# A nanobody against an Hpt domain

The target is an Hpt domain-containing protein from Hyphomicrobiales, possibly a single domain of it. All structures and binding effects here come from prediction, not laboratory measurement.

Target: MNDVPEVSTAEVAGEETFQARMTELRRRFVERTRRDADLVRTFTSRLERGEPLAGDLLRDLARTAHGLSGAAGVFGFEAISEAAHRLERRVRRLDGDVGDPRPMLATLEAELEALWARADLV

Starting nanobody: QVQLQESGGGLVQAGGSLRLSCTTSGLTSNRYVLSWFRQAPGEEREFVGAIIGGGYFEDYADSVKGRFTISRDNAKNTFYLQMNSLKTEDTAVYYCAADLRDPTDPSVSYLYWGQGTQVTVSS

This is the structural model for those sequences.
Amino acid sequence: MNDVPEVSTAEVAGEETFQARMTELRRRFVERTRRDADLVRTFTSRLERGEPLAGDLLRDLARTAHGLSGAAGVFGFEAISEAAHRLERRVRRLDGDVGDPRPMLATLEAELEALWARADLV
Amino acid sequence: QVQLQESGGGLVQAGGSLRLSCTTSGLTSNRYVLSWFRQAPGEEREFVGAIIGGGYFEDYADSVKGRFTISRDNAKNTFYLQMNSLKTEDTAVYYCAADLRDPTDPSVSYLYWGQGTQVTVSS
């Protein structure tokens, strides 16, 4: 059996415990994304008012987008993962003056709202 | 291939502190859960804590909340478990584990384990 990992009894028990925890972590992830949306809205509002992009806010947004992209990918929210990834890349290039992040902010916000709508129906 | 190696275990008095390390290789994206588990003799392996998305958020078992903290050093590809206010009940072999999504099928994931490091808390 090439390519299939050997699984011990201890590893099977650990995997079952891990999967139960993953269900809980997914639920907590969905709730955490509301804070991400607050940050996205703050950034969007500042851009709409023509306010300067502060370096600390840019760093916070880039860090949040990076983590959100990874976590959403872990939990199978691919649209959110991709939107966050695209936003992160754009924000990290703003020190290089590479364009307007507002379309990517809007896309990410829309994906997060769609997530919450589905979670409420469950 | 993902490999994990724990270190930093040892003997410590109750009330003391230890920092465990989990050195990783093959984690090339942030699409993983890095976890710590522990197993005392004759008991089942128990969840201790996890860090998700390369640091997006963390979670801990109720028994260790406020005492244990997971952190990361990206430059060293190393995760840490800082254990404070240790109790004799914390005596166990501690394992780090990484759960990664299959790059060709995101509905599939693989769970990798380190070899474990012994922590012994004496009264």
């Amino acid at each position: 059996m090439n390519d299939v990992p050997e699984v011990s009894t201890a590893e099977v028990a650990g995997e079952e415990t891990f999967q139960a925890r993953m269900t809980e972590l997914r639920r907590r992830f969905v709730e955490r994304t509301r804070r991400d949306a607050d940050l996205v809205r703050t950034f969007t509002s500042r851009l709409e008012r023509g306010e300067p992009l502060a370096g600390d806010l840019l760093r916070d947004l880039a860090r949040t987008a990076h983590g959100l992209s990874g976590a959403a990918g872990v939990f199978g929210f691919e649209a959110i993962s991709e939107a966050a990834h695209r936003l992160e890349r754009r924000v990290r290039r703003l020190d290089g003056d590479v364009g307007d992040p507002r379309p990517m902010l809007a896309t990410l916000e829309a994906e997060l709202e769609a997530l919450w709508a589905r979670a409420d129906l469950v | 291939q993902v490999q994990l190696q724990e270190s930093g275990g040892g003997l410590v008095q109750a009330g003391g502190s230890l920092r465990l390390s989990c050195t990783t290789s093959g984690l090339t994206s942030n699409r993983y859960v890095l976890s710590w588990f522990r197993q005392a003799p004759g008991e089942e392996r128990e969840f201790v804590g996890a860090i998700i998305g390369g640091g997006y958020f963390e979670d801990y078992a109720d028994s260790v909340k406020g005492r244990f903290t997971i952190s990361r050093d990206n430059a060293k590809n190393t995760f840490y478990l800082q254990m404070n206010s240790l109790k004799t009940e914390d005596t166990a072999v501690y394992y780090c584990a990484a759960d990664l999504r299959d790059p060709t099928d995101p509905s599939v994931s693989y769970l990798y384990w380190g070899q474990g490091t012994q922590v012994t808390v004496s009264s």

Numbering runs sequentially along each chain, without an antibody scheme. The nanobody lies across the target's helices. CDR2 covers target Leu25, Phe29 and Ala71, CDR1 reaches from Phe18 to Glu78, and CDR3 and the framework also meet Phe18. Each mutant is compared with its parent, the best design so far.

## 1. Position 59

The binder gets methionine in place of Asp59, which salt-bridges target Arg21 and Arg28. Is the mutant predicted to bind more strongly or more weakly?

Neither, and the parent stays. Methionine lies along target Glu24, Leu25 and Arg28, where nonpolar contact may offset the lost bridges.

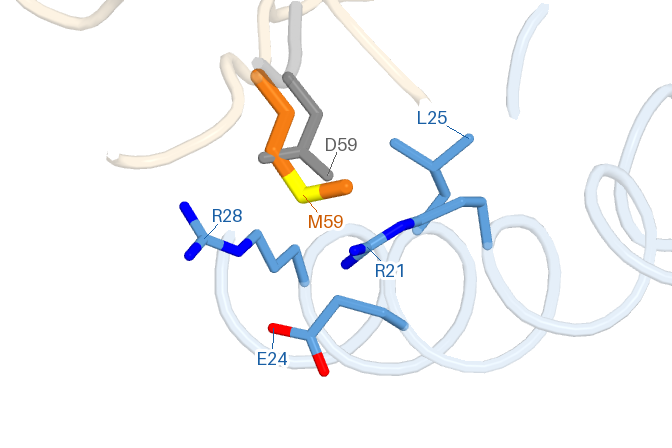
Methionine (orange) in place of binder Asp59 (gray), with target Arg21, Glu24, Leu25 and Arg28 (blue). These views use one predicted model apiece and draw its polar contacts as dashes; some don't hold up in repeat predictions, and the text doesn't count them.

## 2. Position 57

Next is leucine in place of binder Phe57, which touches target Leu25, Phe29 and Phe75. Does this sacrifice predicted strength?

No, strength improves, and this mutant becomes the parent. Leucine meets target Arg28, Phe29 and Arg32, and may fit between the arginine stems better than a rigid ring.

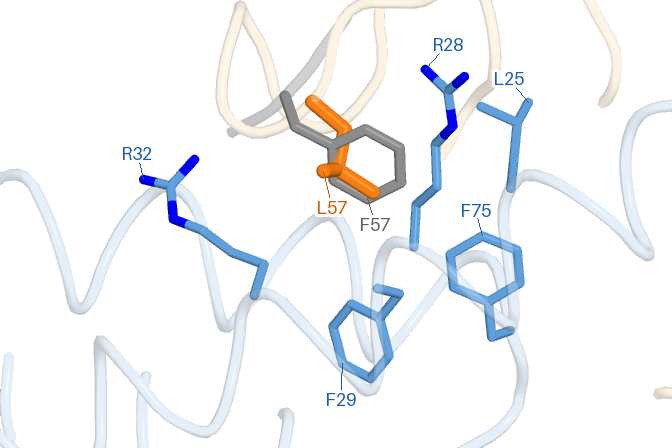
Leucine in place of binder Phe57, with target Leu25, Arg28, Phe29, Arg32 and Phe75.

## 3. Position 110

This mutant has tryptophan in place of binder Tyr110, a CDR3 residue without steady target contact. Is modelled binding impaired?

No, it is essentially intact, and the parent remains. Tryptophan reaches target Pro5 and Val7, which may be too peripheral to add much.

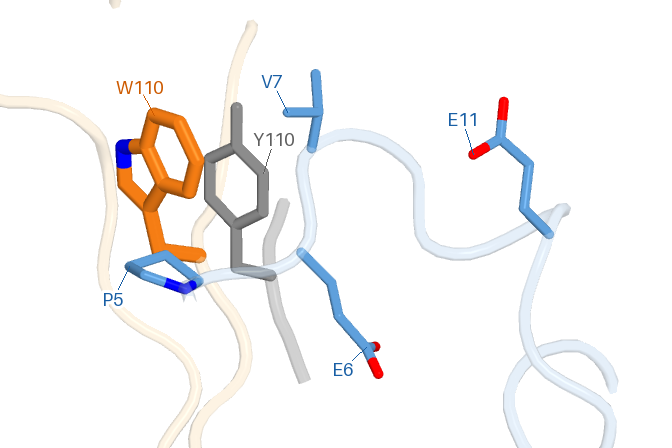
Tryptophan in place of binder Tyr110, with target Pro5 and Val7.

## 4. Position 109

The substitution is glutamine in place of binder Ser109, which also lacks a steady partner. Is it predicted to enhance affinity, reduce it or be neutral?

It is neutral and is not kept. Glutamine only grazes target Val74, probably burying little surface, while binder Asn30 loses contact with target Gly70.

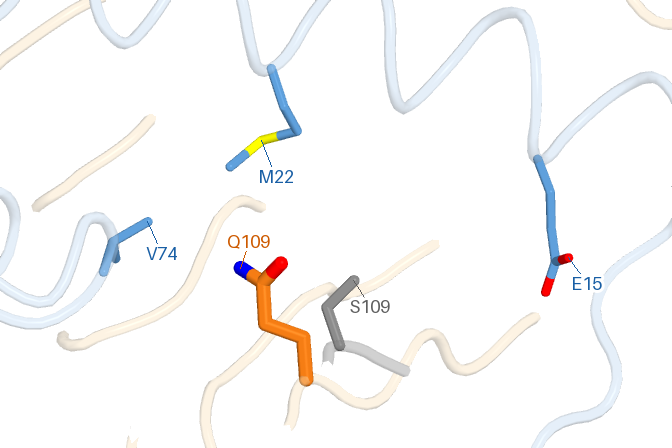
Glutamine in place of binder Ser109, with target Glu15, Met22 and Val74.

## 5. Positions 56, 57 and 59

The binder takes threonine in place of Tyr56, tyrosine in place of Leu57 and arginine in place of Asp59. Tyr56 nestles among target Phe29, Arg32, Gly67, Leu68 and Ala71 and hydrogen-bonds to Asp36. The other two both touch target Arg28. Is this a predicted gain in binding?

No, it is a large loss, and the parent stands. No reliable pose emerges. Removing the ring at 56 or bringing arginine toward the target's arginines could be costly, but neither is isolated here.

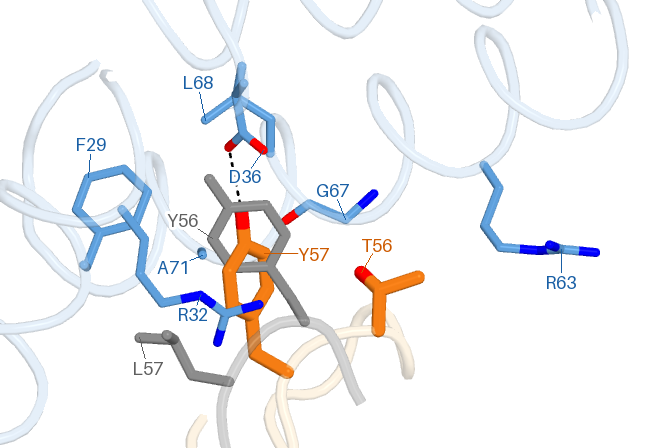
Threonine and tyrosine in place of binder Tyr56 and Leu57, with target Phe29, Arg32, Asp36 and Leu68.

## 6. Position 56

Phenylalanine in place of binder Tyr56 removes the hydroxyl from the ring beside target Asp36. Would the modelled hold loosen?

Yes, it loosens, so tyrosine stays. The ring keeps its neighbours and the backbone hydrogen bond to target Arg32, and binder Tyr110 now reaches target Pro5. The hydrogen bond to Asp36 is gone, which likely explains the loss.

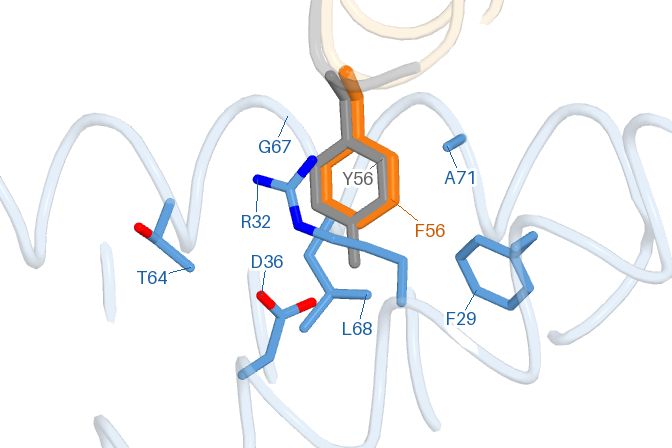
Phenylalanine in place of binder Tyr56, with target Phe29, Arg32, Asp36 and Leu68.

## 7. Position 53

Here the binder has alanine in place of Gly53, which just brushes target Gly67 and Ala71. Is it predicted to be stronger or weaker?

Stronger, and it becomes the parent. The added methyl rests on target Gly70 and Ala71. These small residues leave room near the helix backbone, which alanine probably fills.

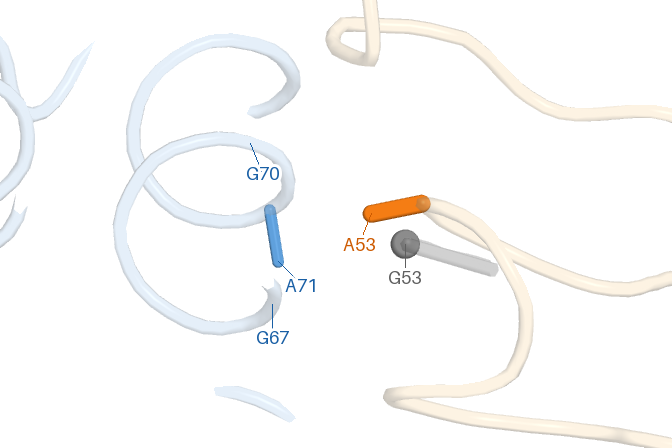
Alanine in place of binder Gly53, with target Gly67, Gly70 and Ala71.

## 8. Positions 31, 32 and 101

The binder takes serine in place of Arg31, isoleucine in place of Tyr32 and asparagine in place of Arg101. Arg31 salt-bridges target Glu78 and hydrogen-bonds to Ser81. Tyr32 skims target Val74, whose backbone bonds to Arg101. Is computed strength sacrificed?

No, it improves, and all three pass into the parent. Ser31 hydrogen-bonds to the target backbone at Gly70, and Asn101 does so at Gly73 and Val74. Ile32 still only skims Val74, but binder Val33 and Ile52 now contact it. Shorter side chains may allow a closer approach, though no single substitution can take the credit.

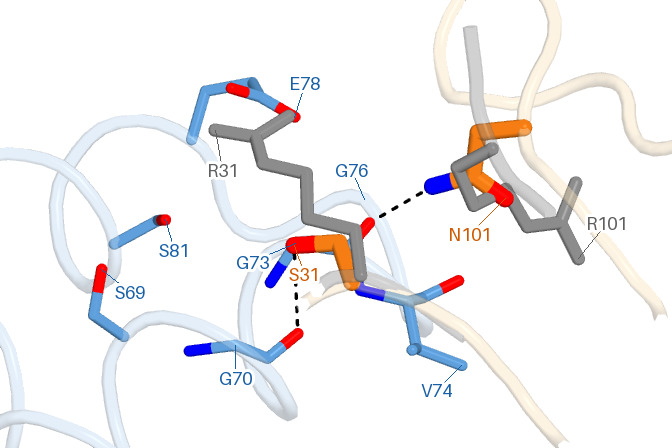
Serine and asparagine in place of binder Arg31 and Arg101, with target Gly70, Gly73, Val74 and Glu78.

## 9. Position 57

This mutant carries isoleucine in place of binder Leu57, now against target Arg28 and Phe29. Is predicted binding impaired?

Yes, so leucine is retained. Isoleucine touches the same pair, and binder Ala53 and Asp59 even gain neighbours, so contacts do not explain the result. Branching next to the backbone may suit this site less well.

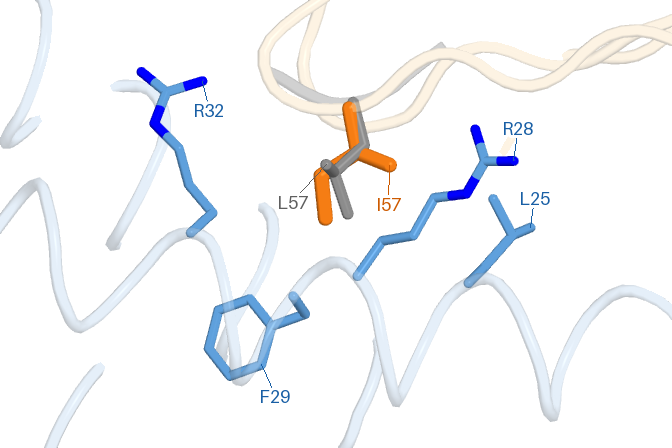
Isoleucine in place of binder Leu57, with target Leu25, Arg28, Phe29 and Arg32.

## 10. Positions 30, 56 and 59

The binder gets glutamate in place of Asn30, histidine in place of Tyr56 and glycine in place of Asp59. These originally hydrogen-bond to target His66, hydrogen-bond to Asp36 and salt-bridge Arg21, respectively. Should predicted affinity rise, fall or hold?

It falls sharply, and the parent is unchanged. The nanobody has no dependable placement. Several polar links are probably disturbed at once, and their costs cannot be separated.

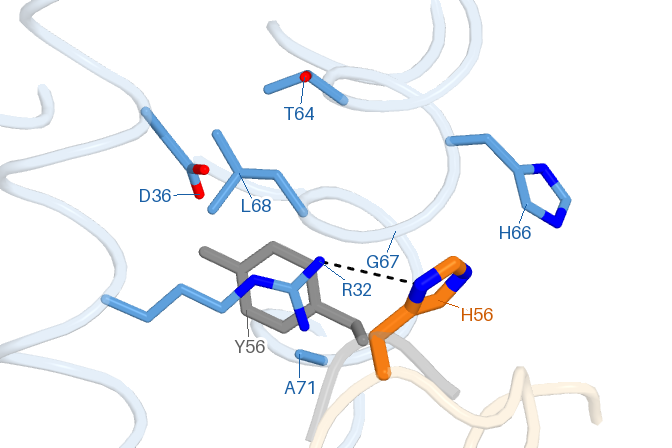
Histidine in place of binder Tyr56, with target Arg32, Asp36, His66 and Leu68.

## 11. Position 56

Next comes aspartate in place of binder Tyr56, whose ring sits between target Phe29, Arg32 and Leu68. Does the mutant gain binding in the model?

No, it loses heavily and is dropped. Aspartate salt-bridges target Arg32 but gives up the ring's packing and the bond to Asp36. Binder Asn30 and Ser31 also lose packing around target Gly70. A charge pair apparently cannot replace a filled pocket.

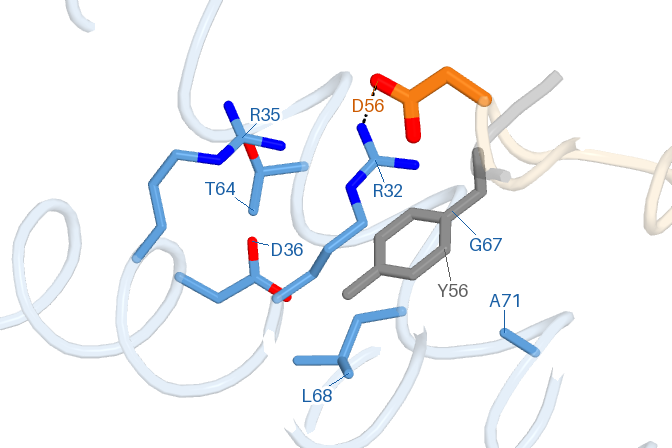
Aspartate in place of binder Tyr56, with target Arg32, Asp36, Leu68 and Ala71.

## 12. Position 57

The substitution is glutamate in place of binder Leu57, the neighbour of target Arg28 and Phe29. Is the hold expected to loosen?

Yes, greatly, and the parent stays. Glutamate salt-bridges target Arg28 and Arg32 but leaves Phe29, and binder Asn30 slips off target Gly70. Despite the surrounding positive charge, nonpolar contact seems to matter more.

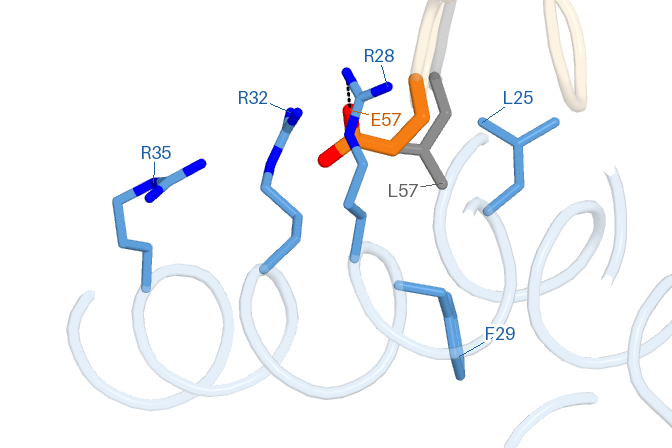
Glutamate in place of binder Leu57, with target Arg28, Phe29 and Arg32.

## 13. Position 56

The binder has asparagine in place of Tyr56, which spans target Phe29, Asp36 and Ala71. Is the predicted binding stronger or weaker?

Far weaker, so the parent stands. The complex cannot be modelled with confidence. Asparagine can form hydrogen bonds but is probably too short to fill the pocket and reach Asp36.

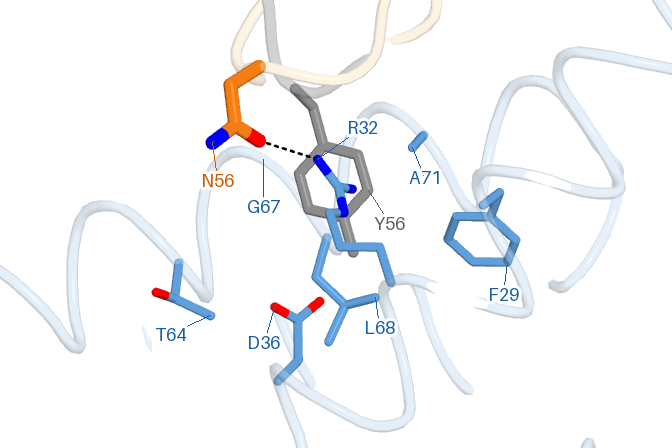
Asparagine in place of binder Tyr56, with target Phe29, Arg32, Asp36 and Ala71.

## 14. Position 35

This mutant has aspartate in place of binder Ser35, which lightly contacts target Phe18. Does that cost predicted strength?

Yes, and serine is kept. Aspartate only grazes target Arg21, and the nanobody shifts. Binder Val33 leaves target Phe18, and binder Phe37 leaves target Gly14 and Thr17. A charge is likely unwelcome beside this nonpolar patch.

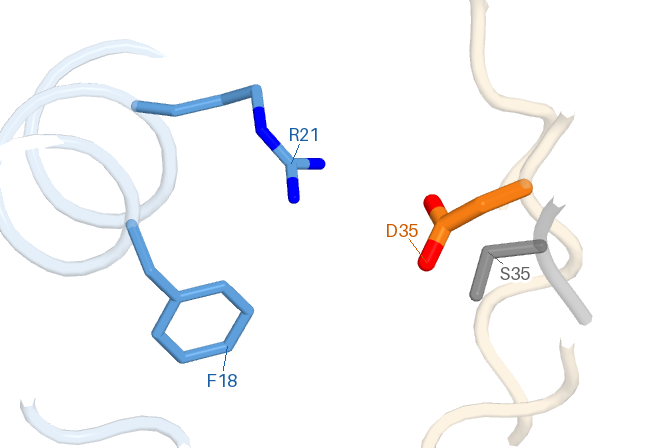
Aspartate in place of binder Ser35, with target Phe18 and Arg21.

## 15. Position 33

The binder takes leucine in place of Val33, which touches target Phe18, Met22 and Val74. Is computed binding impaired?

Yes, and valine stays. Leucine meets the same residues, so contacts give no clear reason. Its extra bulk may crowd a snug site.

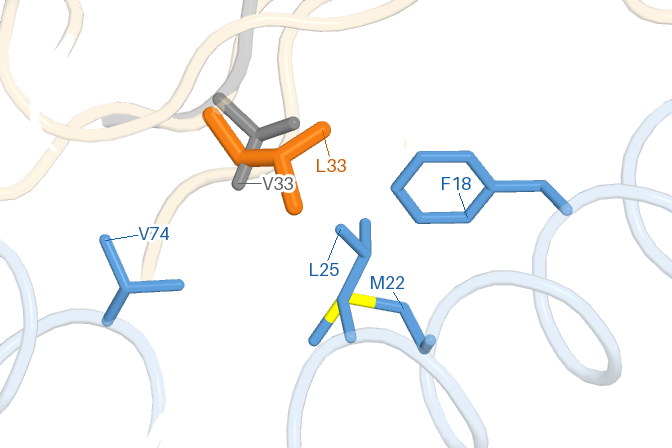
Leucine in place of binder Val33, with target Phe18, Met22, Leu25 and Val74.

## The resulting design

Mutant 8 is the best overall, carrying Ser31, Ile32, Ala53, Leu57 and Asn101. Its modelled interface is confident, and it is predicted to bind far better than the start.

Final nanobody: QVQLQESGGGLVQAGGSLRLSCTTSGLTSNSIVLSWFRQAPGEEREFVGAIIAGGYLEDYADSVKGRFTISRDNAKNTFYLQMNSLKTEDTAVYYCAADLNDPTDPSVSYLYWGQGTQVTVSS

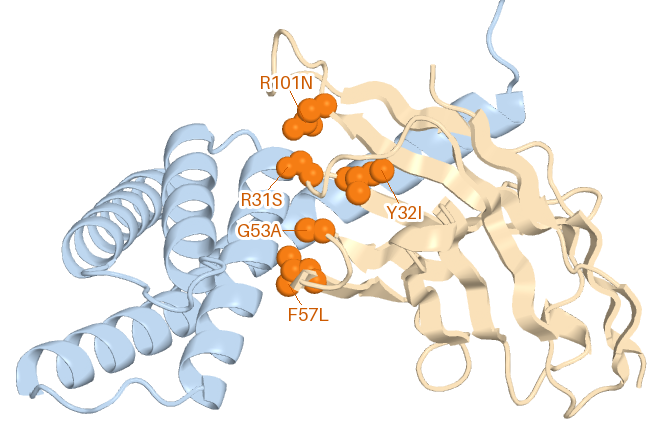
The final complex, with the target pale blue, the binder pale orange and side chains that differ from the start as orange spheres.

## What does this target want?

The predictions favor tyrosine at binder position 56, its ring among target Phe29, Leu68 and Ala71 and its hydroxyl at Asp36. They favor leucine at 57 against target Phe29, alanine at 53 over Gly70 and Ala71, and valine at 33 against Phe18 and Met22. Binder Ser31 and Asn101, adopted together with Ile32, supply short polar side chains that bond to the target's backbone.

Binder position 59 tolerates methionine, and the substitutions at 109 and 110 make little predicted difference. The predictions argue against losing the ring or hydroxyl at 56, isoleucine at 57, leucine at 33, and acidic side chains at 35, 56 or 57, even where they form salt bridges.